Tuning a minibinder against a lipocalin-like protein from Algoriphagus

Let us begin with a methionine. It sits on a helix of our target, a lipocalin-like protein from Algoriphagus, among oily side chains bordered by charged strands and loops. Facing it is an 85-residue minibinder with two helices joined by a long loop. Nothing here is measured: every structure and effect is a prediction.

Target sequence: MNQVLFYFLVYVQFIHPNSERIIGKWDLISSGTIESIKNSDGYLLSDLKTQTLANEMFQVALDSVFYEFKKDTLIYQDVAVPEGQMPVKTITRKAIWTLHGDTLMVKELERNYFRTYVVNTIGKDSLSLYPIIDNKANFKGGYTFIRVSINK

Starting binder: NEEEVEKLLLKILRLFMRIFKIIQRIFNKEPPDPYDEDAEGDEFDLEKAQKILERLSRKLEKTVRKYNRAQRELDEERRRRGGRR

Backbone model:
Amino acid sequence: MNQVLFYFLVYVQFIHPNSERIIGKWDLISSGTIESIKNSDGYLLSDLKTQTLANEMFQVALDSVFYEFKKDTLIYQDVAVPEGQMPVKTITRKAIWTLHGDTLMVKELERNYFRTYVVNTIGKDSLSLYPIIDNKANFKGGYTFIRVSINK
Amino acid sequence: NEEEVEKLLLKILRLFMRIFKIIQRIFNKEPPDPYDEDAEGDEFDLEKAQKILERLSRKLEKTVRKYNRAQRELDEERRRRGGRR
Repeated sequence: MNQVLFYFLVYVQFIHPNSERIIGKWDLISSGTIESIKNSDGYLLSDLKTQTLANEMFQVALDSVFYEFKKDTLIYQDVAVPEGQMPVKTITRKAIWTLHGDTLMVKELERNYFRTYVVNTIGKDSLSLYPIIDNKANFKGGYTFIRVSINK
Repeated sequence: NEEEVEKLLLKILRLFMRIFKIIQRIFNKEPPDPYDEDAEGDEFDLEKAQKILERLSRKLEKTVRKYNRAQRELDEERRRRGGRR
């Protein structure tokens, strides 16, 4: 047997379990950008009441976001900031996803727009997505999710 | 007055969320939300996104200063009314 073919087959088997492990519903628990807002002049100039309300609103936004990976489709809930009365509103979006090794590609169905992430799963219940920008993973940004049980 | 203070606070909270969303576009290449009238076409434009972030940050700071002033004026009015009973 060709040694190169053997290593390729082992490599393919090693990366296939990640595709199966990403299937399911995931709730967002952290986003890397909130700390930069808390260090901004606008936040620091705000009184304690305003800061507390902003933090509660950030938490409501995080709690509103989920990603659900199906076989070929990513269904996700996100937040939007409409003009007018409410500071946040939930929206639902659909995308196509593929996973090659640990690289996740997401292409939006409603816009000709795509984004890529390095995927890190810890056990079966934690999913982190680190954006790839200029061909480099940004390990300080990104998202961390926790799995939601879907068999209940 | 209390109504003005409440309107400024809502505007501040809304600006925090807009800044949160634009930072996610810059660092995570997230698509713009459907209410973003400044969104570029099908491609991400970093320079435009950075200009939007700068504009929103200046607007937030200005609005916070307005809110802080309006809150101080409201507190002073309440002391004068309480002292004149």

That methionine is the target's M57, and the binder's first helix lies across it. Each candidate adds mutations to the best binder so far, which we call the reference, and replaces it only by improving on it.

1. M17I with E61D leaves the binder's predicted hold much looser. In the first helix, M17 reaches the target's M57, F58, V81 and V88, while the shorter, branched isoleucine keeps only the valines. In the second helix, D61 loses contact with target L45. Both mutations give up reach, and either could be responsible.

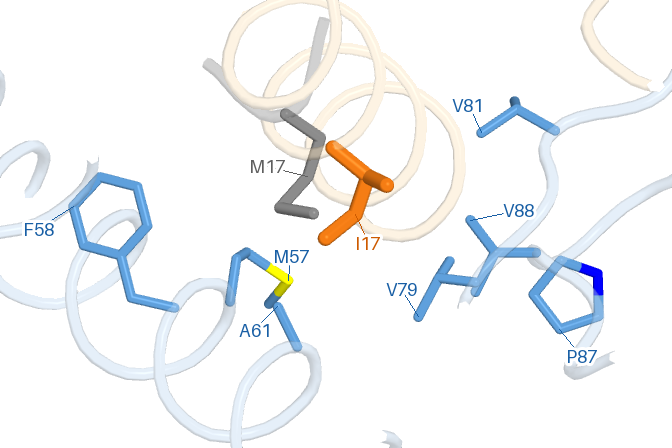
M17I near target M57, F58, V81 and V88, with the old side chain gray, the new one orange and target residues blue. These views use one predicted model apiece and draw its polar contacts as dashes; a bond that most other predictions lack is treated as absent in the text.

2. F16N with L60V, placed in the reference, shifts predicted binding very unfavorably. The ring of F16 nestles among target I37, G42, Y43, A54 and F58, and L60 rests on G42. The candidate has no reliable placement, perhaps because a small polar amide suits that oily pocket poorly.

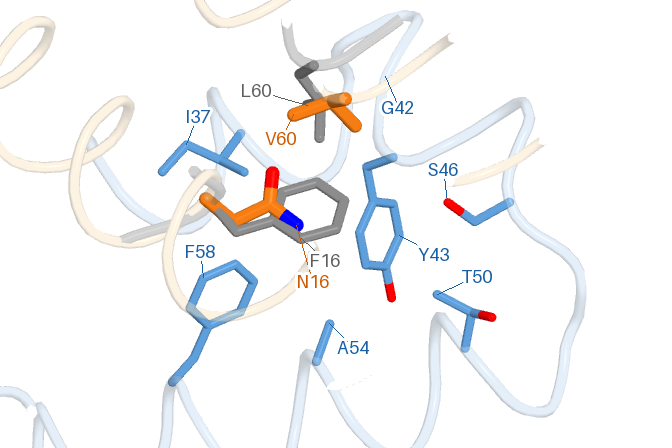
F16N and L60V with target I37, G42, Y43, A54 and F58.

3. Think of Q24N with P31Y as a predicted downgrade. N24 gains hydrogen bonds to target T33 and Y143. In the loop, however, P31 lies against target R93, E108, Y113 and R115, whereas tyrosine only grazes Y113. The compact, rigid proline may help seat the loop.

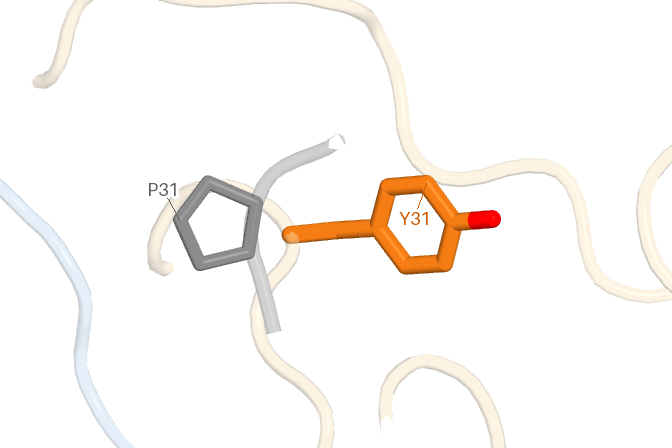
P31Y, with the old binder laid onto the new pose and no target residue close enough to draw.

4. Note that F16W with I23N is expected to leave the complex about as strong. Tryptophan keeps target Y43, A54 and F58, exchanging I37 and G42 for T50, while position 23 moves from target T33 to I37. The pocket seems to tolerate a larger ring.

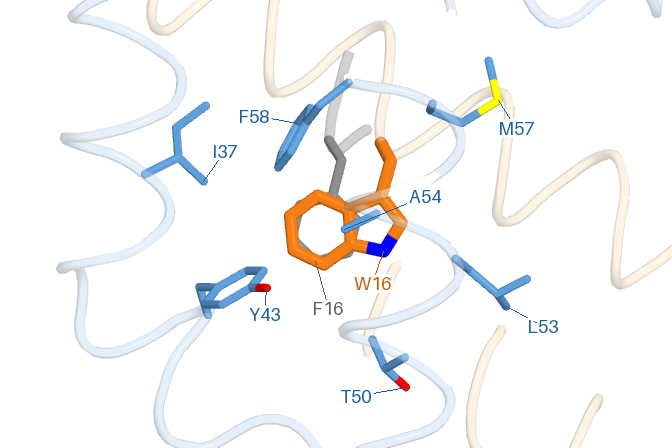
F16W among target I37, Y43, T50, A54 and F58.

5. Under I12Y and N28L, predicted affinity falls steeply. I12 only brushes target T50, but N28, ending the first helix, touches target P131 and Y143 and hydrogen-bonds to the backbone of G142. Leucine's side chain cannot make such a bond. With no dependable model of this complex, the cause stays uncertain.

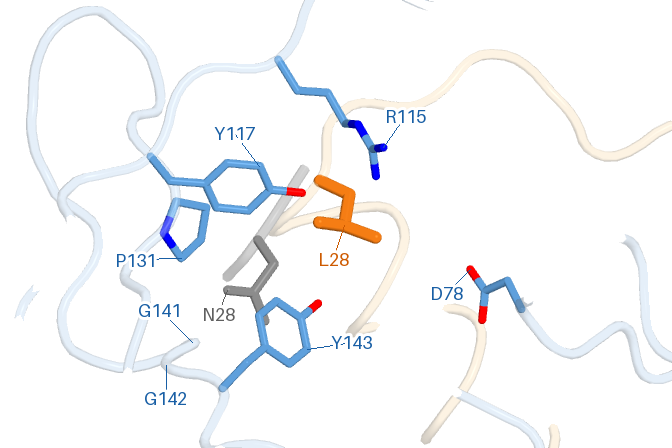
N28L beside target P131, G142 and Y143.

6. L9F, R14K and Y67F leave the modelled grip far looser. F9 keeps leucine's partners, target T50 and L53. K14 retains the backbone bond to target P82, adds one to G84 and trades E83 for V81. Position 67 remains marginal. These modest changes do not explain so large a loss.

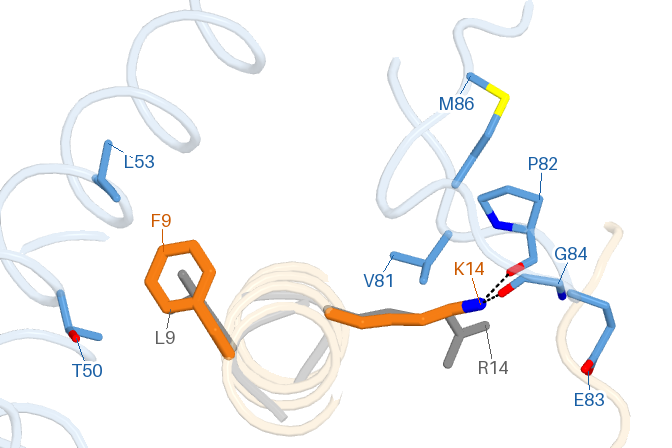
R14K and L9F with target T50, L53, V81, P82 and G84.

7. L13Q, F16M and R18K together shift predicted binding very unfavorably. In the reference, L13 covers target L53, A54 and M57, F16 fills its pocket, and R18 leans on target V81. No convincing arrangement emerges for the candidate, plausibly because the oily face gains a polar group and loses a ring.

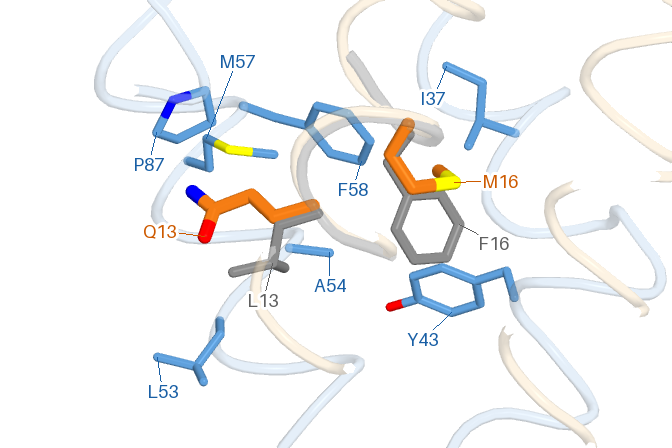
F16M and L13Q, laid onto the earlier design's pose, near target Y43, L53, A54, M57 and F58.

8. Think of L9R with R14N as a predicted upgrade. Arginine's long stem keeps contact with target L53 while its charged tip pairs with E56. N14 gives up the contacts with target P82 and E83. The whole binder shifts, so the salt bridge may be only part of the gain. Both mutations enter the reference.

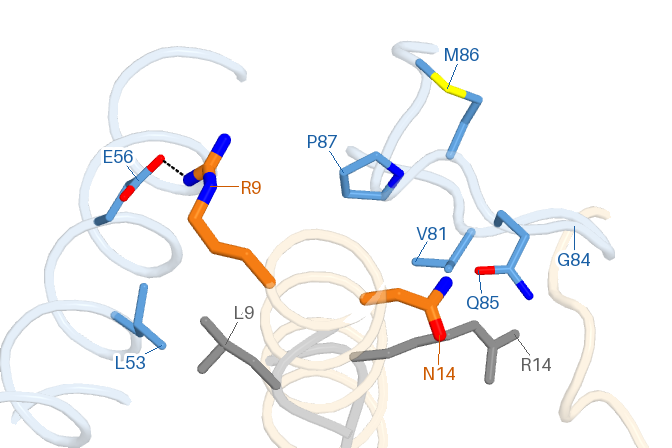
R14N and L9R with target L53, E56, V81, Q85 and M86.

9. F20N, K29R and Y35D are expected to weaken the complex. F20 covers target T33, I34, I37 and A61; asparagine keeps I37 and hydrogen-bonds to T33. In the loop, R29 preserves the salt bridge to target D134, and D35 adds one to K89. The new polar contacts may not repay the loss of two rings.

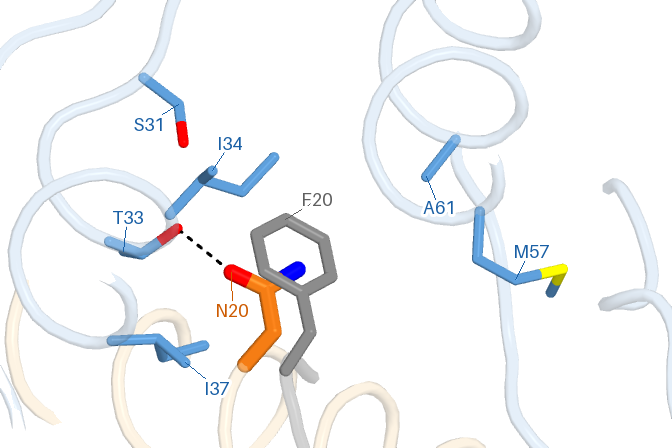
F20N near target T33, I34, I37 and A61.

10. Under Q24E and E37K, computed affinity drops sharply. E24 still hydrogen-bonds to target Y143 and adds a bond to T33. In the loop, K37 turns a repulsion with target E83 into a salt bridge. All of that looks helpful, so the contacts leave this result unexplained.

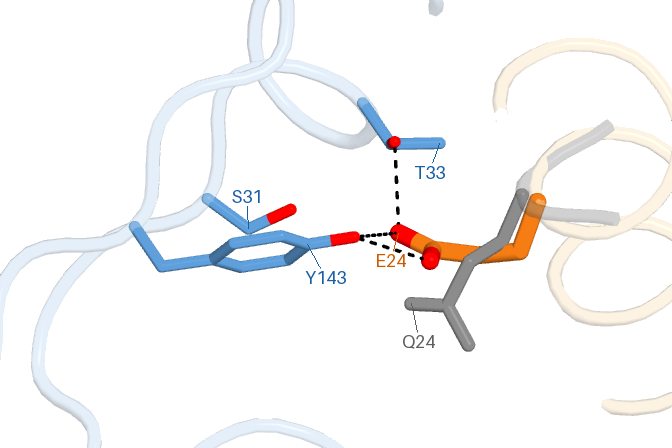
Q24E beside target S31, T33 and Y143.

11. N14D with E37S leaves the predicted hold much looser. Position 14 still only skims the target loop around Q85 and M86. Serine keeps the backbone pairing with target V81 and removes the charge beside E83. Again the local contacts offer little explanation, although binder L13 and F16 each lose a partner.

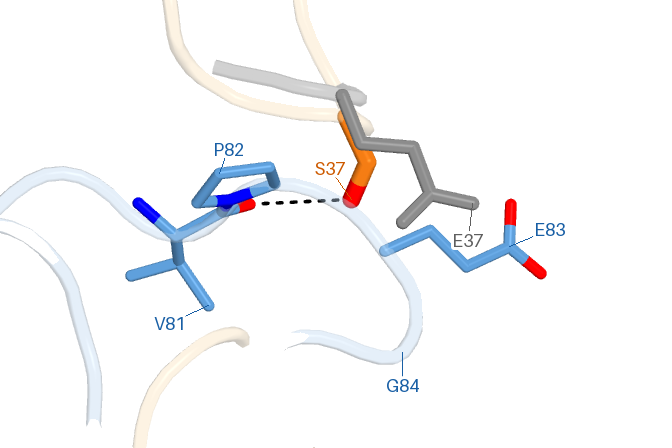
E37S alongside target V81, P82, E83 and G84.

12. F20Y with Q24L, placed in the reference, leaves predicted binding roughly where it was. Tyrosine keeps target T33, I34 and I37 but loses A61. Leucine stays on target T33 and drops the hydrogen bond to Y143, which therefore seems dispensable here.

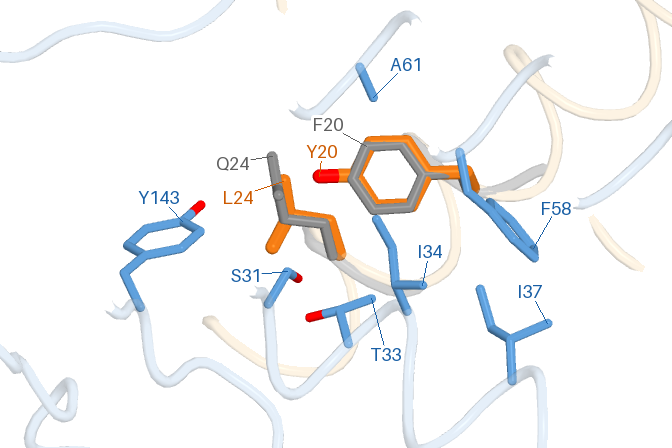
F20Y and Q24L with target T33, I34, I37, A61 and Y143.

13. Think of R18Y with F27M as a downgrade in predicted binding. Position 18 stays on target V81. F27 spreads over target T33, S36 and K140, its backbone bonded to N138, while methionine touches only G141. The binder also shifts, breaking R9's salt bridge to target E56. The flat ring may help anchor this end of the helix.

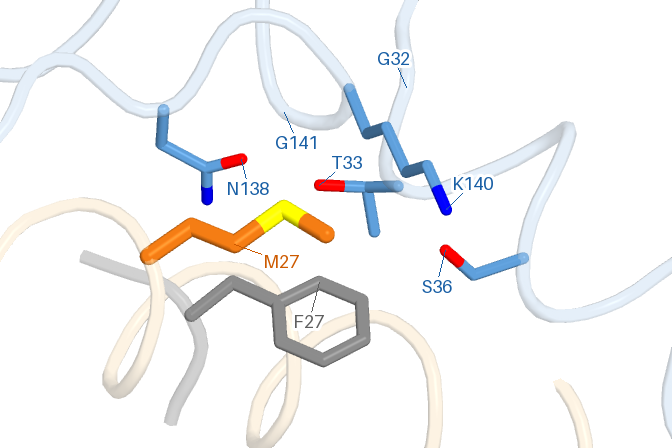
F27M near target T33, S36, N138, K140 and G141.

14. I23K with D33N is expected to strengthen the complex. Lysine replaces packing on target T33 and I37 with a hydrogen bond to S36. In the loop, neutral N33 sheds both a repulsion with target D78 and a salt bridge with R93. Relief near that acid may help, though neither mutation is tested alone. We carry both forward.

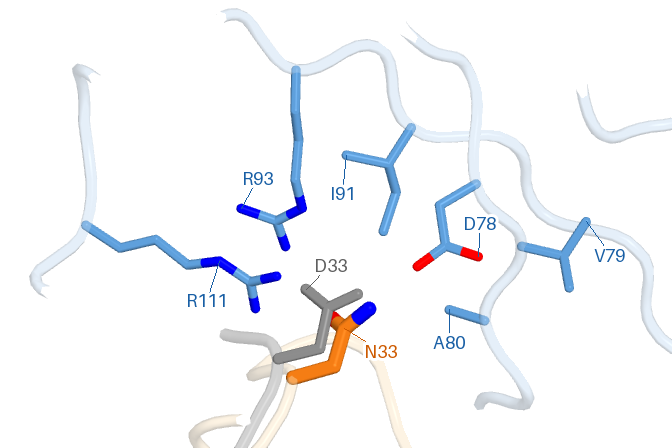
D33N near target D78, A80, I91 and R93.

15. Under I19L and K23Q, predicted affinity scarcely moves. Leucine makes only light contact with target I37, where isoleucine was packed, and glutamine loses the bond to target S36. Neither contact looks essential.

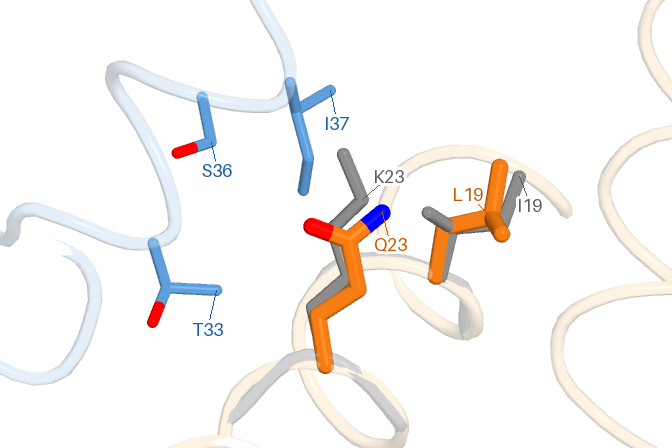
K23Q and I19L beside target T33, S36 and I37.

16. L10D, F20N and Y67H leave the modelled hold tighter. Position 10 has no stable target partner before or after. N20 hydrogen-bonds to target T33 and the I34 backbone. H67 releases target D47, which now pairs with binder R9, while binder E6 pairs with target K49. Since F20N also appears in a losing candidate, its companions probably matter. All three join the reference.

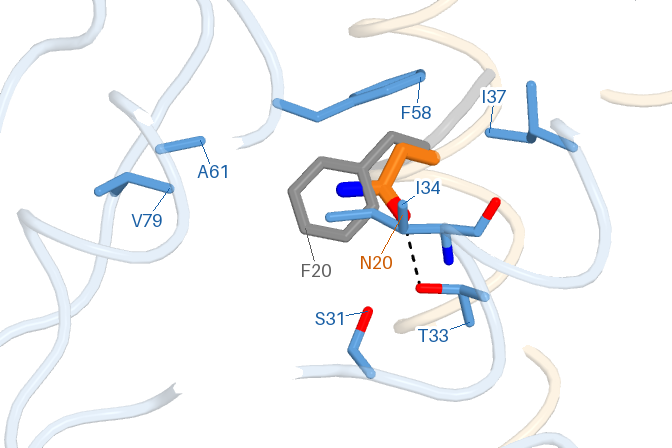
F20N with target T33, I34, I37 and A61.

17. N20F, N28Q and V64I together leave predicted binding essentially in place. The restored ring trades hydrogen bonds for packing on target T33 and I34. The longer Q28 reaches new bonds with target Y117 and the G141 backbone, and I64 keeps target G42 and L45. Position 20 seems to accept either chemistry.

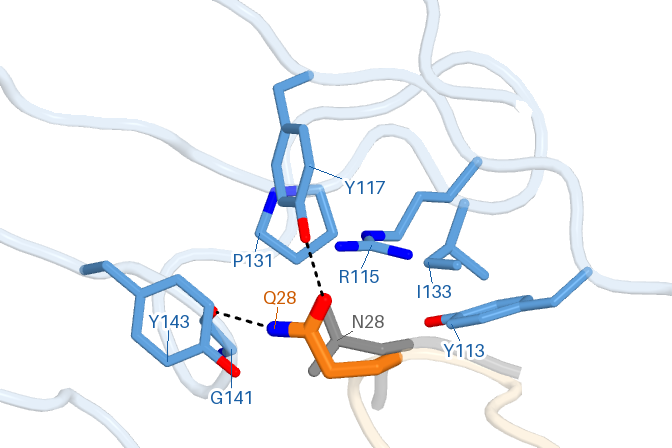
N28Q among target Y113, Y117, P131, G141 and Y143.

18. Think of I12M, V64N and H67R as about neutral for predicted binding. M12 stays on target T50, and R67 gains a salt bridge with D47. N64 swaps packing for a bond to the backbone of target L45, just as binder N68 loses its own. Gains and losses may cancel.

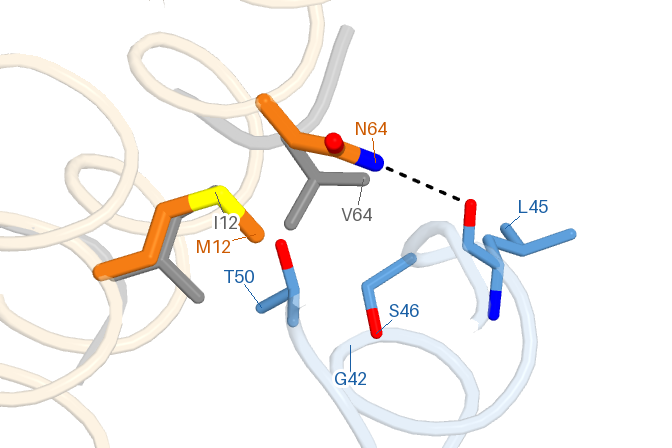
V64N and I12M near target G42, L45 and T50.

19. K29P with E30G is expected to weaken the complex. Proline keeps target I133 but loses the salt bridge to D134. Glycine escapes repulsion from target D78 but forfeits the bridge to R111 and the packing on Y113. Those charged loop contacts probably help hold the binder in place.

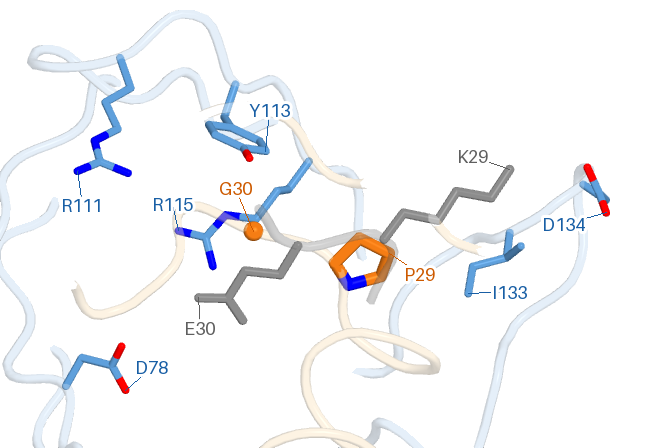
E30G and K29P with target D78, R111, Y113, I133 and D134.

The best design is therefore candidate 16, carrying L9R, L10D, R14N, F20N, I23K, D33N and Y67H. It is predicted to bind far better than the start, with a confidently modelled interface.

Final binder: NEEEVEKLRDKILNLFMRINKIKQRIFNKEPPNPYDEDAEGDEFDLEKAQKILERLSRKLEKTVRKHNRAQRELDEERRRRGGRR

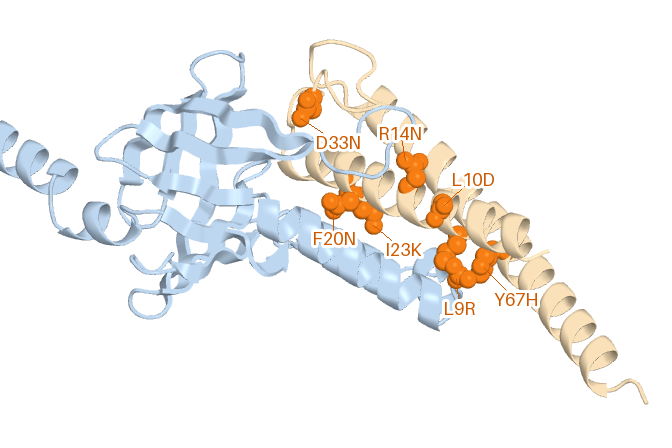
The final complex, with the target pale blue, the binder pale orange and side chains that differ from the start as orange spheres.

So what does this target want? The predictions favor an oily center on the binder's first helix: leucine at 13, an aromatic ring at 16 and a long methionine at 17, covering the target's A54, M57 and F58. Further along, they favor a ring at 27 and an amide at 28, while positions 20 and 23 tolerate polar side chains.

Around that center, they favor matched charges: binder E6 with target K49, R9 with D47, K21 with D78, K29 with D134 and E30 with R111. In the loop, the preferred design keeps proline at 31 and glutamate at 37, and is neutral at 33.

They argue against shrinking the central side chains or making them polar, and against stripping the loop of its charges at 29 and 30. Because mutations always come in groups here, each preference is an inference, and a new salt bridge alone is no guarantee of better predicted binding.